Substitutions in a minibinder against an N-acetyltransferase

A tryptophan in a loop of the target, an N-acetyltransferase, offered a broad aromatic surface in a site otherwise rich in polar and acidic side chains. The starting design, a minibinder of 66 residues, lay against this site with two helices.

Target sequence: MGCVAEIRVRVDGDLGVCVELLRDVHEVAGYPVNWPADARKWLTPEDGLGCWVAVSDGRVVGHVALTVNGADGVSVERLFVDPKATRAGIGRQLLDHSVKTAAELDRKLSLEVVANRGAAERLYRRAGWLETGRTPIDWAGDQASELIHFEAPTERQGSPYPTKWAEDGIRTGQ

Starting binder sequence: MSEEERPTEEEFREAEHKVRSEAEYADNQGSPEEAAEKKRLLNRLLNLRAAGELTREDIREIVEAA

Predicted starting complex, target first:
């Protein structure tokens, strides 16, 4: 039993459900910090290389987007998982998909996350992502004073074996 | 390009971090159009650096616009 959900390209018909899912995540985990005036536009970044959803039992339970990060890079953005689907490893599946996609593009994959000791930060560390730096920030209030920069493991940099299944791929926010 | 025009590694990293932080700020305020503008500036900075064409004047212009 390798996969807990199907990862597929997001289609326009998914957007309404993705907005509803994002609202649930926002209420539970505070991601994004401020609710966007146009959530459908926010979920489709202008520099997007692609958007995918995770589907379990016919229901969208997770989301990820990849965006341009210079000529040689790709960033993970808009990564979130249904708070009620916490035992399914869906966040890890979306991250592994992102790593595979970046490798197919021959690009480095990275992301940034506020240093709030939250579920997303723990997920990235358990998935073998490497902290490459921190940037001071003053816009996250009392929740964080730094932005953590992570780079994904490459398939060559990682083990020739799959990373061990994470039983608690819990809800994430970016 | 003269050595006086060429930024140091530290100057580049400082500019990158500042522009990236501005893009993250705009995104976290739910302003996708503003975030996209900052991301274009960031990508311009990164692309000029990768091509070996980034100057201190480019940094000043990009950081001021961010």
């Amino acid at each position: 039993m390798g996969c807990v959900a199907e990862i597929r390209v997001r289609v326009d018909g998914d957007l309404g459900v993705c907005v509803e899912l994002l609202r649930d995540v926002h209420e539970v985990a505070g991601y994004p910090v401020n609710w966007p005036a146009d959530a459908r536009k926010w979920l489709t970044p202008e520099d997007g290389l692609g958007c995918w959803v995770a589907v379990s039992d016919g229901r969208v339970v997770g989301h990820v987007a990849l965006t341009v990060n210079g000529a040689d890079g790709v960033s993970v953005e808009r990564l979130f998982v249904d708070p009620k689907a916490t035992r399914a490893g869906i966040g890890r599946q979306l991250l592994d998909h992102s790593v595979k996609t970046a490798a197919e593009l021959d690009r480095k994959l990275s992301l940034e996350v506020v240093a709030n000791r939250g579920a997303a930060e723990r997920l990235y560390r358990r998935a073998g992502w490497l902290e490459t730096g921190r940037t001071p920030i003053d816009w996250a209030g009392d929740q964080a004073s730094e932005l953590i920069h992570f780079e994904a493991p490459t398939e060559r940099q990682g083990s020739p074996y799959p990373t061990k299944w994470a039983e608690d791929g819990i809800r994430t926010g970016q | 390009m003269s050595e006086e025009e060429r930024p140091t590694e530290e100057e580049f990293r400082e500019a990158e971090h500042k522009v990236r932080s501005e893009a993250e700020y705009a995104d976290n305020q739910g302003s996708p159009e503003e975030a996209a503008e900052k991301k274009r500036l960031l990508n311009r900075l990164l692309n000029l650096r990768a091509a070996g064409e980034l100057t201190r004047e480019d940094i000043r212009e990009i950081v001021e616009a961010a």

All structures and changes in binding described here came from a predictive model, and none was measured at the bench. In each round a script made substitutions in the template, meaning the best design up to that point.

Round 1 introduced R20M/D27E/R40F, and computed binding fell sharply. In the binder's first helix, R20 had formed a salt bridge with target E112 and a hydrogen bond with target N69, while D27 had paired with target R78. In its second helix, R40 had paired with target E46. The variant could not be placed reliably on the target. Removing two positive charges from beside acidic partners was a plausible cause, though no substitution was tested separately.

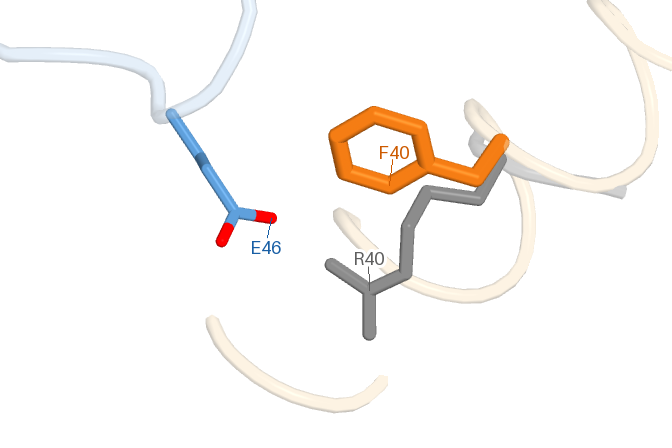
R40F beside target E46, with the old side chain in gray, the new one in orange and the target in blue. Only one of the repeated predictions is pictured each time, with dashes for its possible hydrogen bonds; the text goes by what most predictions agree on, which may be fewer bonds.

Round 2 tried Y25F/N28L, which was predicted to bind far more weakly. Both first-helix residues had rested against the loop tryptophan, target W139, and binder N28 had also shared a backbone hydrogen bond with target N34. No dependable pose emerged, so making this pair more hydrophobic apparently did not suit the patch.

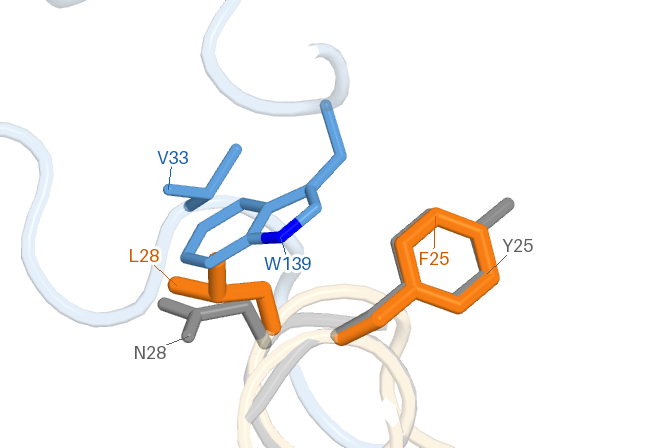
Y25F/N28L with target V33 and W139.

In round 3, N47D was predicted to stabilize the complex, and it entered the template. This second-helix position hydrogen-bonded to the backbone of target A71 both before and after. Aspartate keeps the size of asparagine and is a stronger hydrogen bond acceptor, which may have helped, but the unchanged contact did not itself explain the gain.

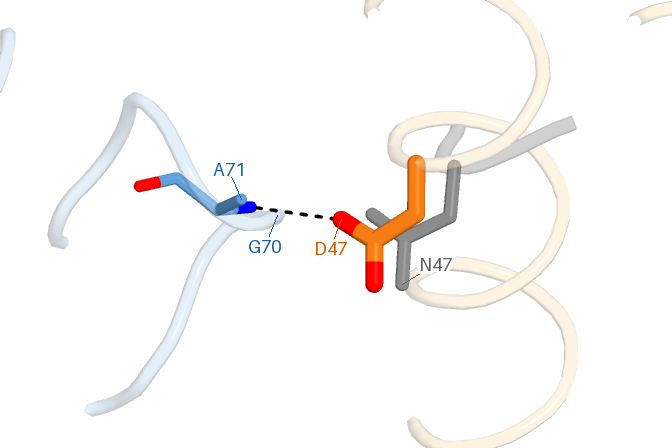
N47D with target G70 and A71.

Round 4 brought R13Q/E24R, and the model rated binding much less likely. Binder E24 had touched target L147 and sat near the like charge of target E112. Arginine instead formed salt bridges with target E77 and E112 and a hydrogen bond with target N69, but the binder sat in a different pose. Binder position 13 had no lasting target contact in either form. The attractive new contacts left the loss unexplained.

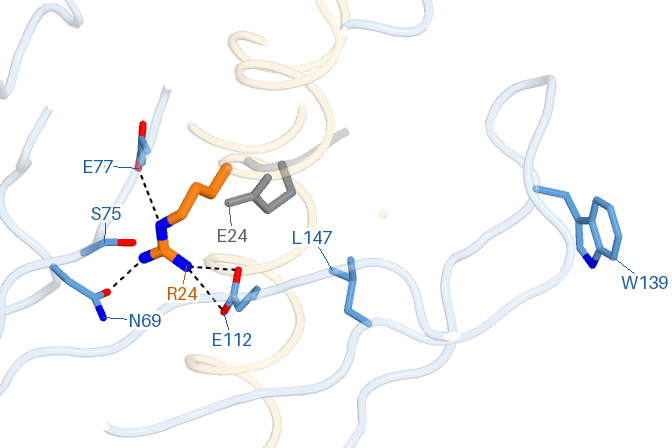
E24R among target N69, S75, E77, E112, W139 and L147.

With N28V/Q29Y/A50T in round 5, computed binding dropped steeply. Binder Q29 had only grazed target N34 and W139, as binder A50 had grazed target D72, so N28 had the most contacts to lose. The model found no convincing arrangement. Valine and threonine both branch close to the backbone and may also have unsettled the helices.

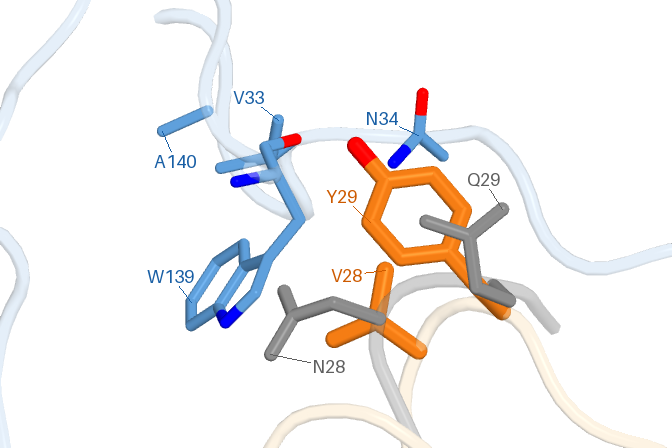
N28V/Q29Y with target V33, N34, W139 and A140.

Round 6 tested Y25E alone, and it was predicted to destabilize the complex severely. The tyrosine had lain against target W139, and with glutamate the binder had no reliable placement. A charged side chain was probably a poor replacement for a ring that could share a broad surface with the tryptophan.

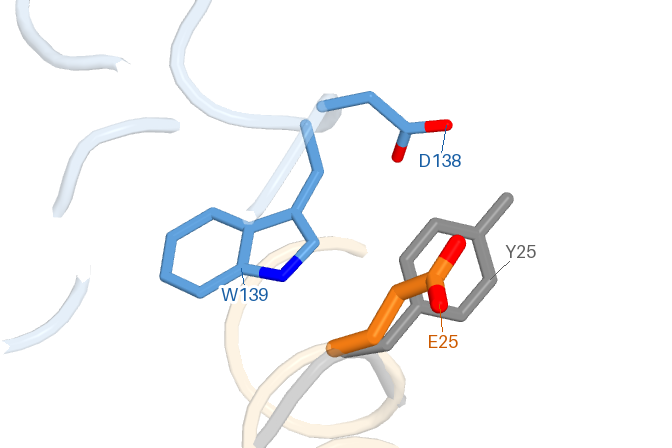
Y25E beside target D138 and W139.

Round 7 combined E22P/G30Q/S31Y, giving a design predicted to bind more tightly, and all three were carried forward. In the binder's loop, G30 had only brushed target P36 and A37. Glutamine settled against target N34, W35 and P36 and hydrogen-bonded to the N34 backbone. Binder positions 22 and 31 made no persistent contact, so Q30 seemed the likeliest contributor, although this round did not isolate it. Elsewhere, binder K39 gained a hydrogen bond to the backbone of target V68, while binder D27 lost one to target W42 and binder E33 lost its salt bridge with target K41.

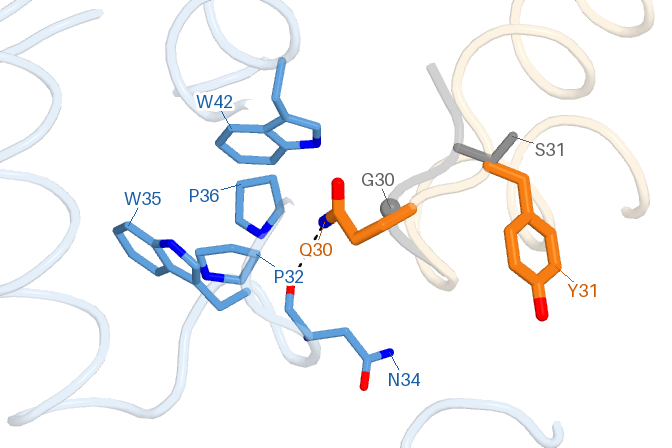
G30Q/S31Y with target P32, N34, W35, P36 and W42.

In round 8, L42N/D47W left the binder far less likely to bind, by the model, and its position became uncertain. Binder L42 had made only glancing contact with target N69, whereas binder D47 had held the backbone of target A71. Bulky tryptophan may have been unable to keep that bond, and a polar residue at 42 may have disturbed the binder's own packing.

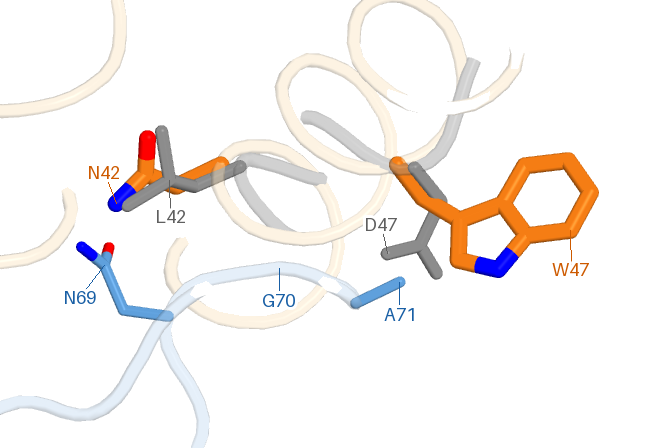
L42N/D47W with target N69, G70 and A71.

Round 9 made E24R/L46D/D47I, and predicted binding was much weaker. Besides reversing the charge near target E112, it put an acid where binder L46 had covered target N69 and G70, and a nonpolar side chain where binder D47 had made its hydrogen bond. Without a trustworthy pose, the loss could not be divided among the three.

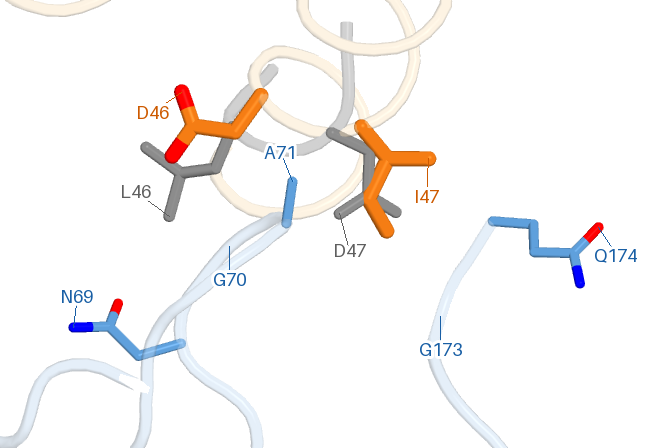
L46D/D47I with target residues including N69, G70 and A71.

N28S/P32K/D47N, in round 10, sent computed binding far down and yielded no settled complex. Serine shortened the side chain that had met target W139, and lysine replaced a second-helix proline lying just within reach of target K41, possibly bringing like charges together. D47N undid the favorable substitution of round 3 and probably shared in the loss.

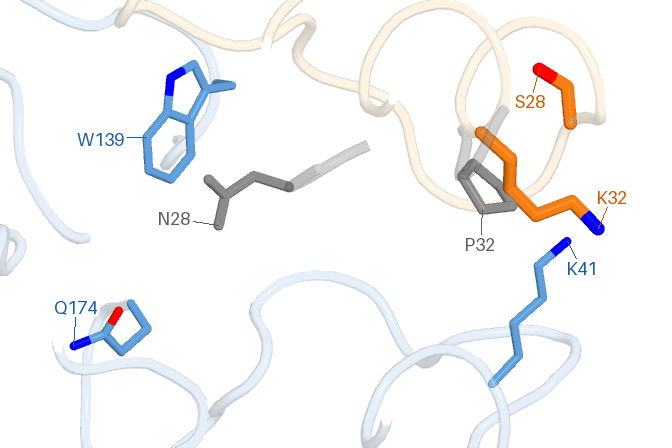
N28S/P32K with target K41, W139 and Q174.

Round 11 tested Y25P, which was predicted to bind far more weakly. As with glutamate, the ring against target W139 was gone and the model could not dock the binder with confidence. Proline also lacks the backbone hydrogen that a helix relies on, so it may have distorted this turn.

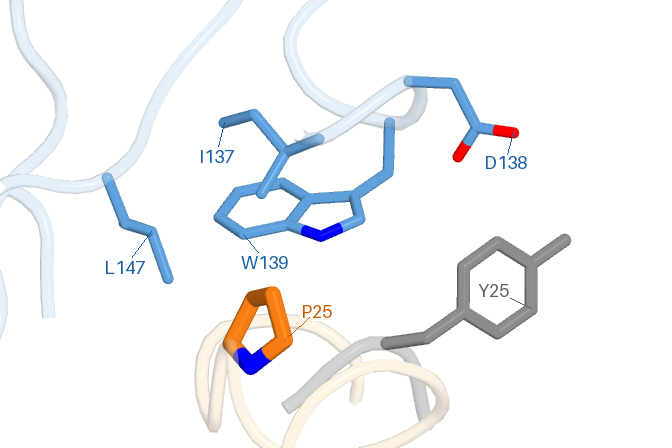
Y25P with target I137, D138, W139 and L147.

For H17R/D27K/A50R in round 12, the prediction was a greatly destabilized complex with no clear pose. Binder H17 had leaned on target T135, and binder A50 had skimmed target D72. Binder D27 had lain near target E77 while pairing with target R78, so lysine could have traded one repulsion for another while giving up an established salt bridge.

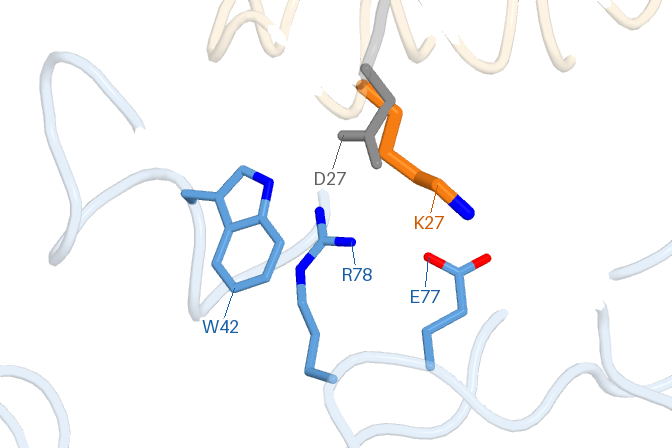
D27K with target W42, E77 and R78.

Round 13 applied Q30G/D47E, and binding became much less likely in the model. Glycine made a backbone hydrogen bond with target A37 but surrendered the glutamine's contacts along target N34, W35 and P36. Glutamate at binder position 47 kept the charge yet lost the hydrogen bond to target A71, suggesting that length mattered there. Either substitution could have driven the decline.

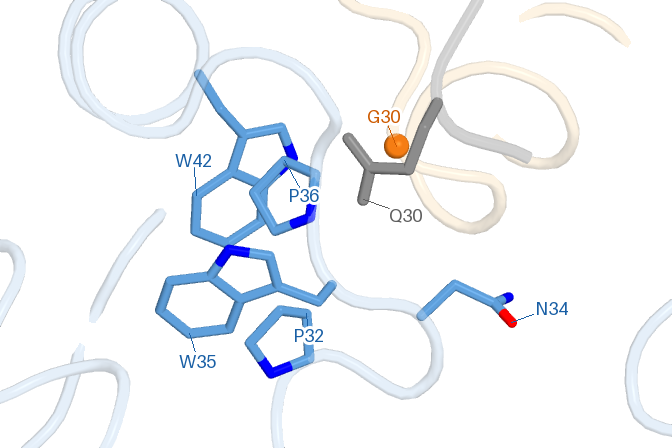
Q30G with target P32, N34, W35, P36 and W42.

Round 14 paired A23Y/E24R; computed binding went up, and both joined the template. Binder A23 had made no regular contact, but tyrosine reached target E77 with a hydrogen bond. Binder R24 stayed against target L147 and formed salt bridges with target E77 and E112, turning a likely repulsion into attraction, while binder K39 gave up its own bridge to E77. E24R had also appeared in the losing rounds 4 and 9, so any benefit seemed to depend on the accompanying substitutions or the template.

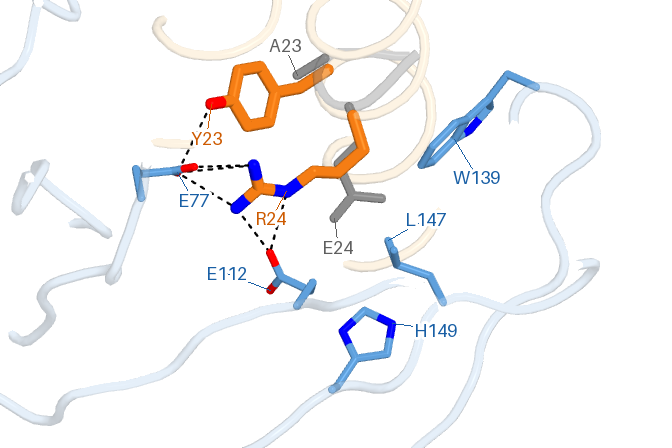
A23Y/E24R with target E77, E112, W139, L147 and H149.

In round 15, D27K/Q29N was predicted to weaken binding. Binder position 29 remained at the fringe of target N34 and W139. Binder K27 paired with target E77 in place of the old bridge to target R78, but binder R24 lost its bridge to E77 and binder R20 lost its bridge to target E112. The lysine may have competed for an acid that already had a partner.

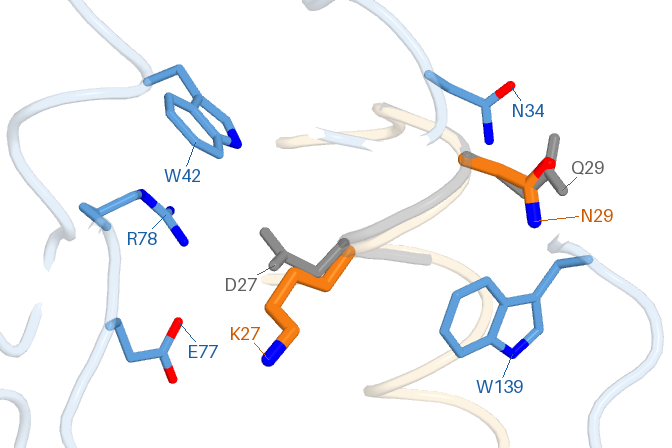
D27K/Q29N with target N34, W42, E77, R78 and W139.

Round 16 introduced Y25F/Q29F/A36Y, with a large fall in computed binding and no credible pose. Rings replaced binder Q29 and A36, which had only lightly met the target, the latter at E46, and may have crowded the interface. The ring facing target W139 also lost its hydroxyl, but Y25F was never tested alone, so its share remained unknown.

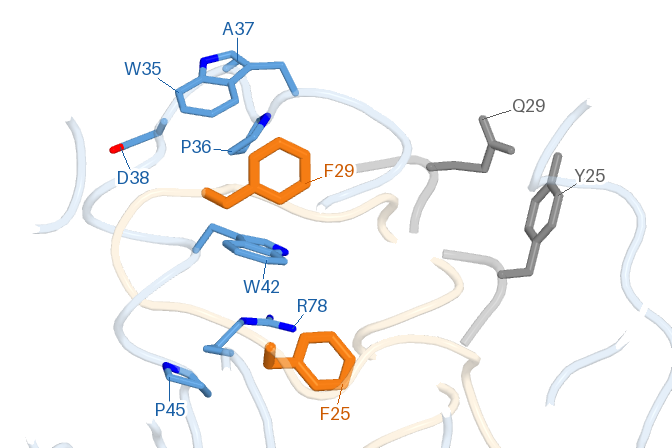
Y25F/Q29F with target residues including W35, P36, W42 and R78.

Q29W, in round 17, was predicted to destabilize the complex markedly. The glutamine had scarcely reached target N34 and W139, yet with tryptophan the model no longer located the binder reliably. Together with the tyrosine and phenylalanine variants, this suggested that the position accommodated large rings poorly.

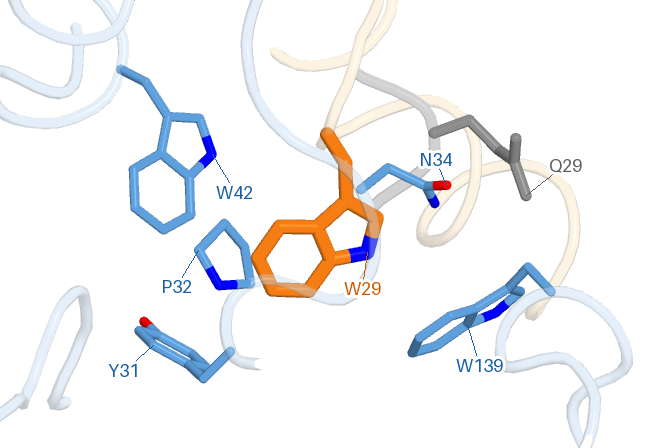
Q29W with target Y31, P32, N34, W42 and W139.

Round 18 tried Q30N, and computed binding went down. Asparagine still touched target P36, but its hydrogen bond went to the backbone of target W35 instead of N34, and it no longer lay against either of those two. With the same amide on a shorter side chain, the difference probably came from reach.

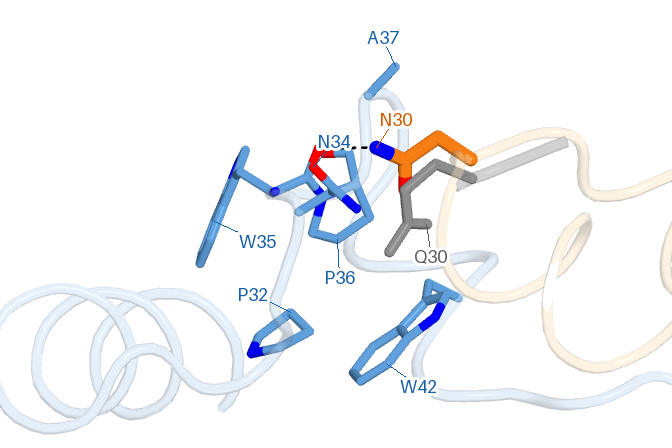
Q30N with target P32, N34, W35, P36, A37 and W42.

The best design overall was the template from round 14. It carried E22P/A23Y/E24R/G30Q/S31Y/N47D, had a confidently modelled interface, and was predicted to bind far more tightly than the starting design.

Final binder sequence: MSEEERPTEEEFREAEHKVRSPYRYADNQQYPEEAAEKKRLLNRLLDLRAAGELTREDIREIVEAA

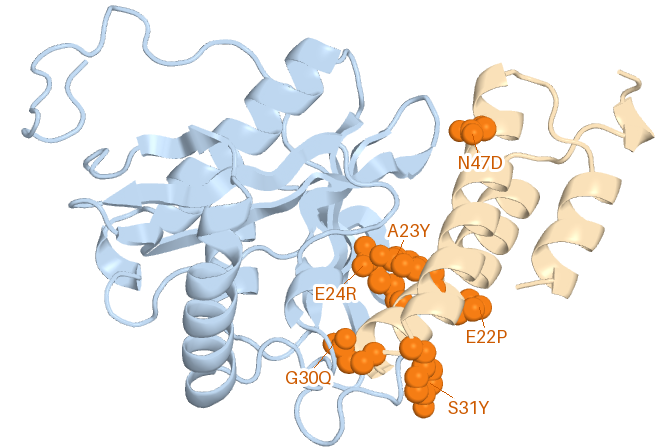
The whole final complex, with the target in pale blue, the binder in pale orange and side chains that differ from the start as orange spheres.

The predictions favored a binder that answered the target's charges. In the first helix, R20 and R24 met target E112, Y23 and R24 met target E77, and an acid at position 27 met target R78. In the second, K39 paired with target D47 and R40 with target E46. Packing came from binder Y25 and N28 against target W139, binder H17 against target T135, and binder L46 against target N69 and G70.

Single substitutions gave the clearest evidence, favoring tyrosine over glutamate or proline at binder position 25, glutamine over asparagine at 30, and aspartate over asparagine at 47, the last two positions both bonding to the target's backbone. The predictions also argued against a large ring at 29. With less certainty, because the substitutions came in groups, they disfavored removing the binder's arginines at 20 and 40, replacing N28, placing lysine at 27, or putting a longer or nonpolar side chain at 47.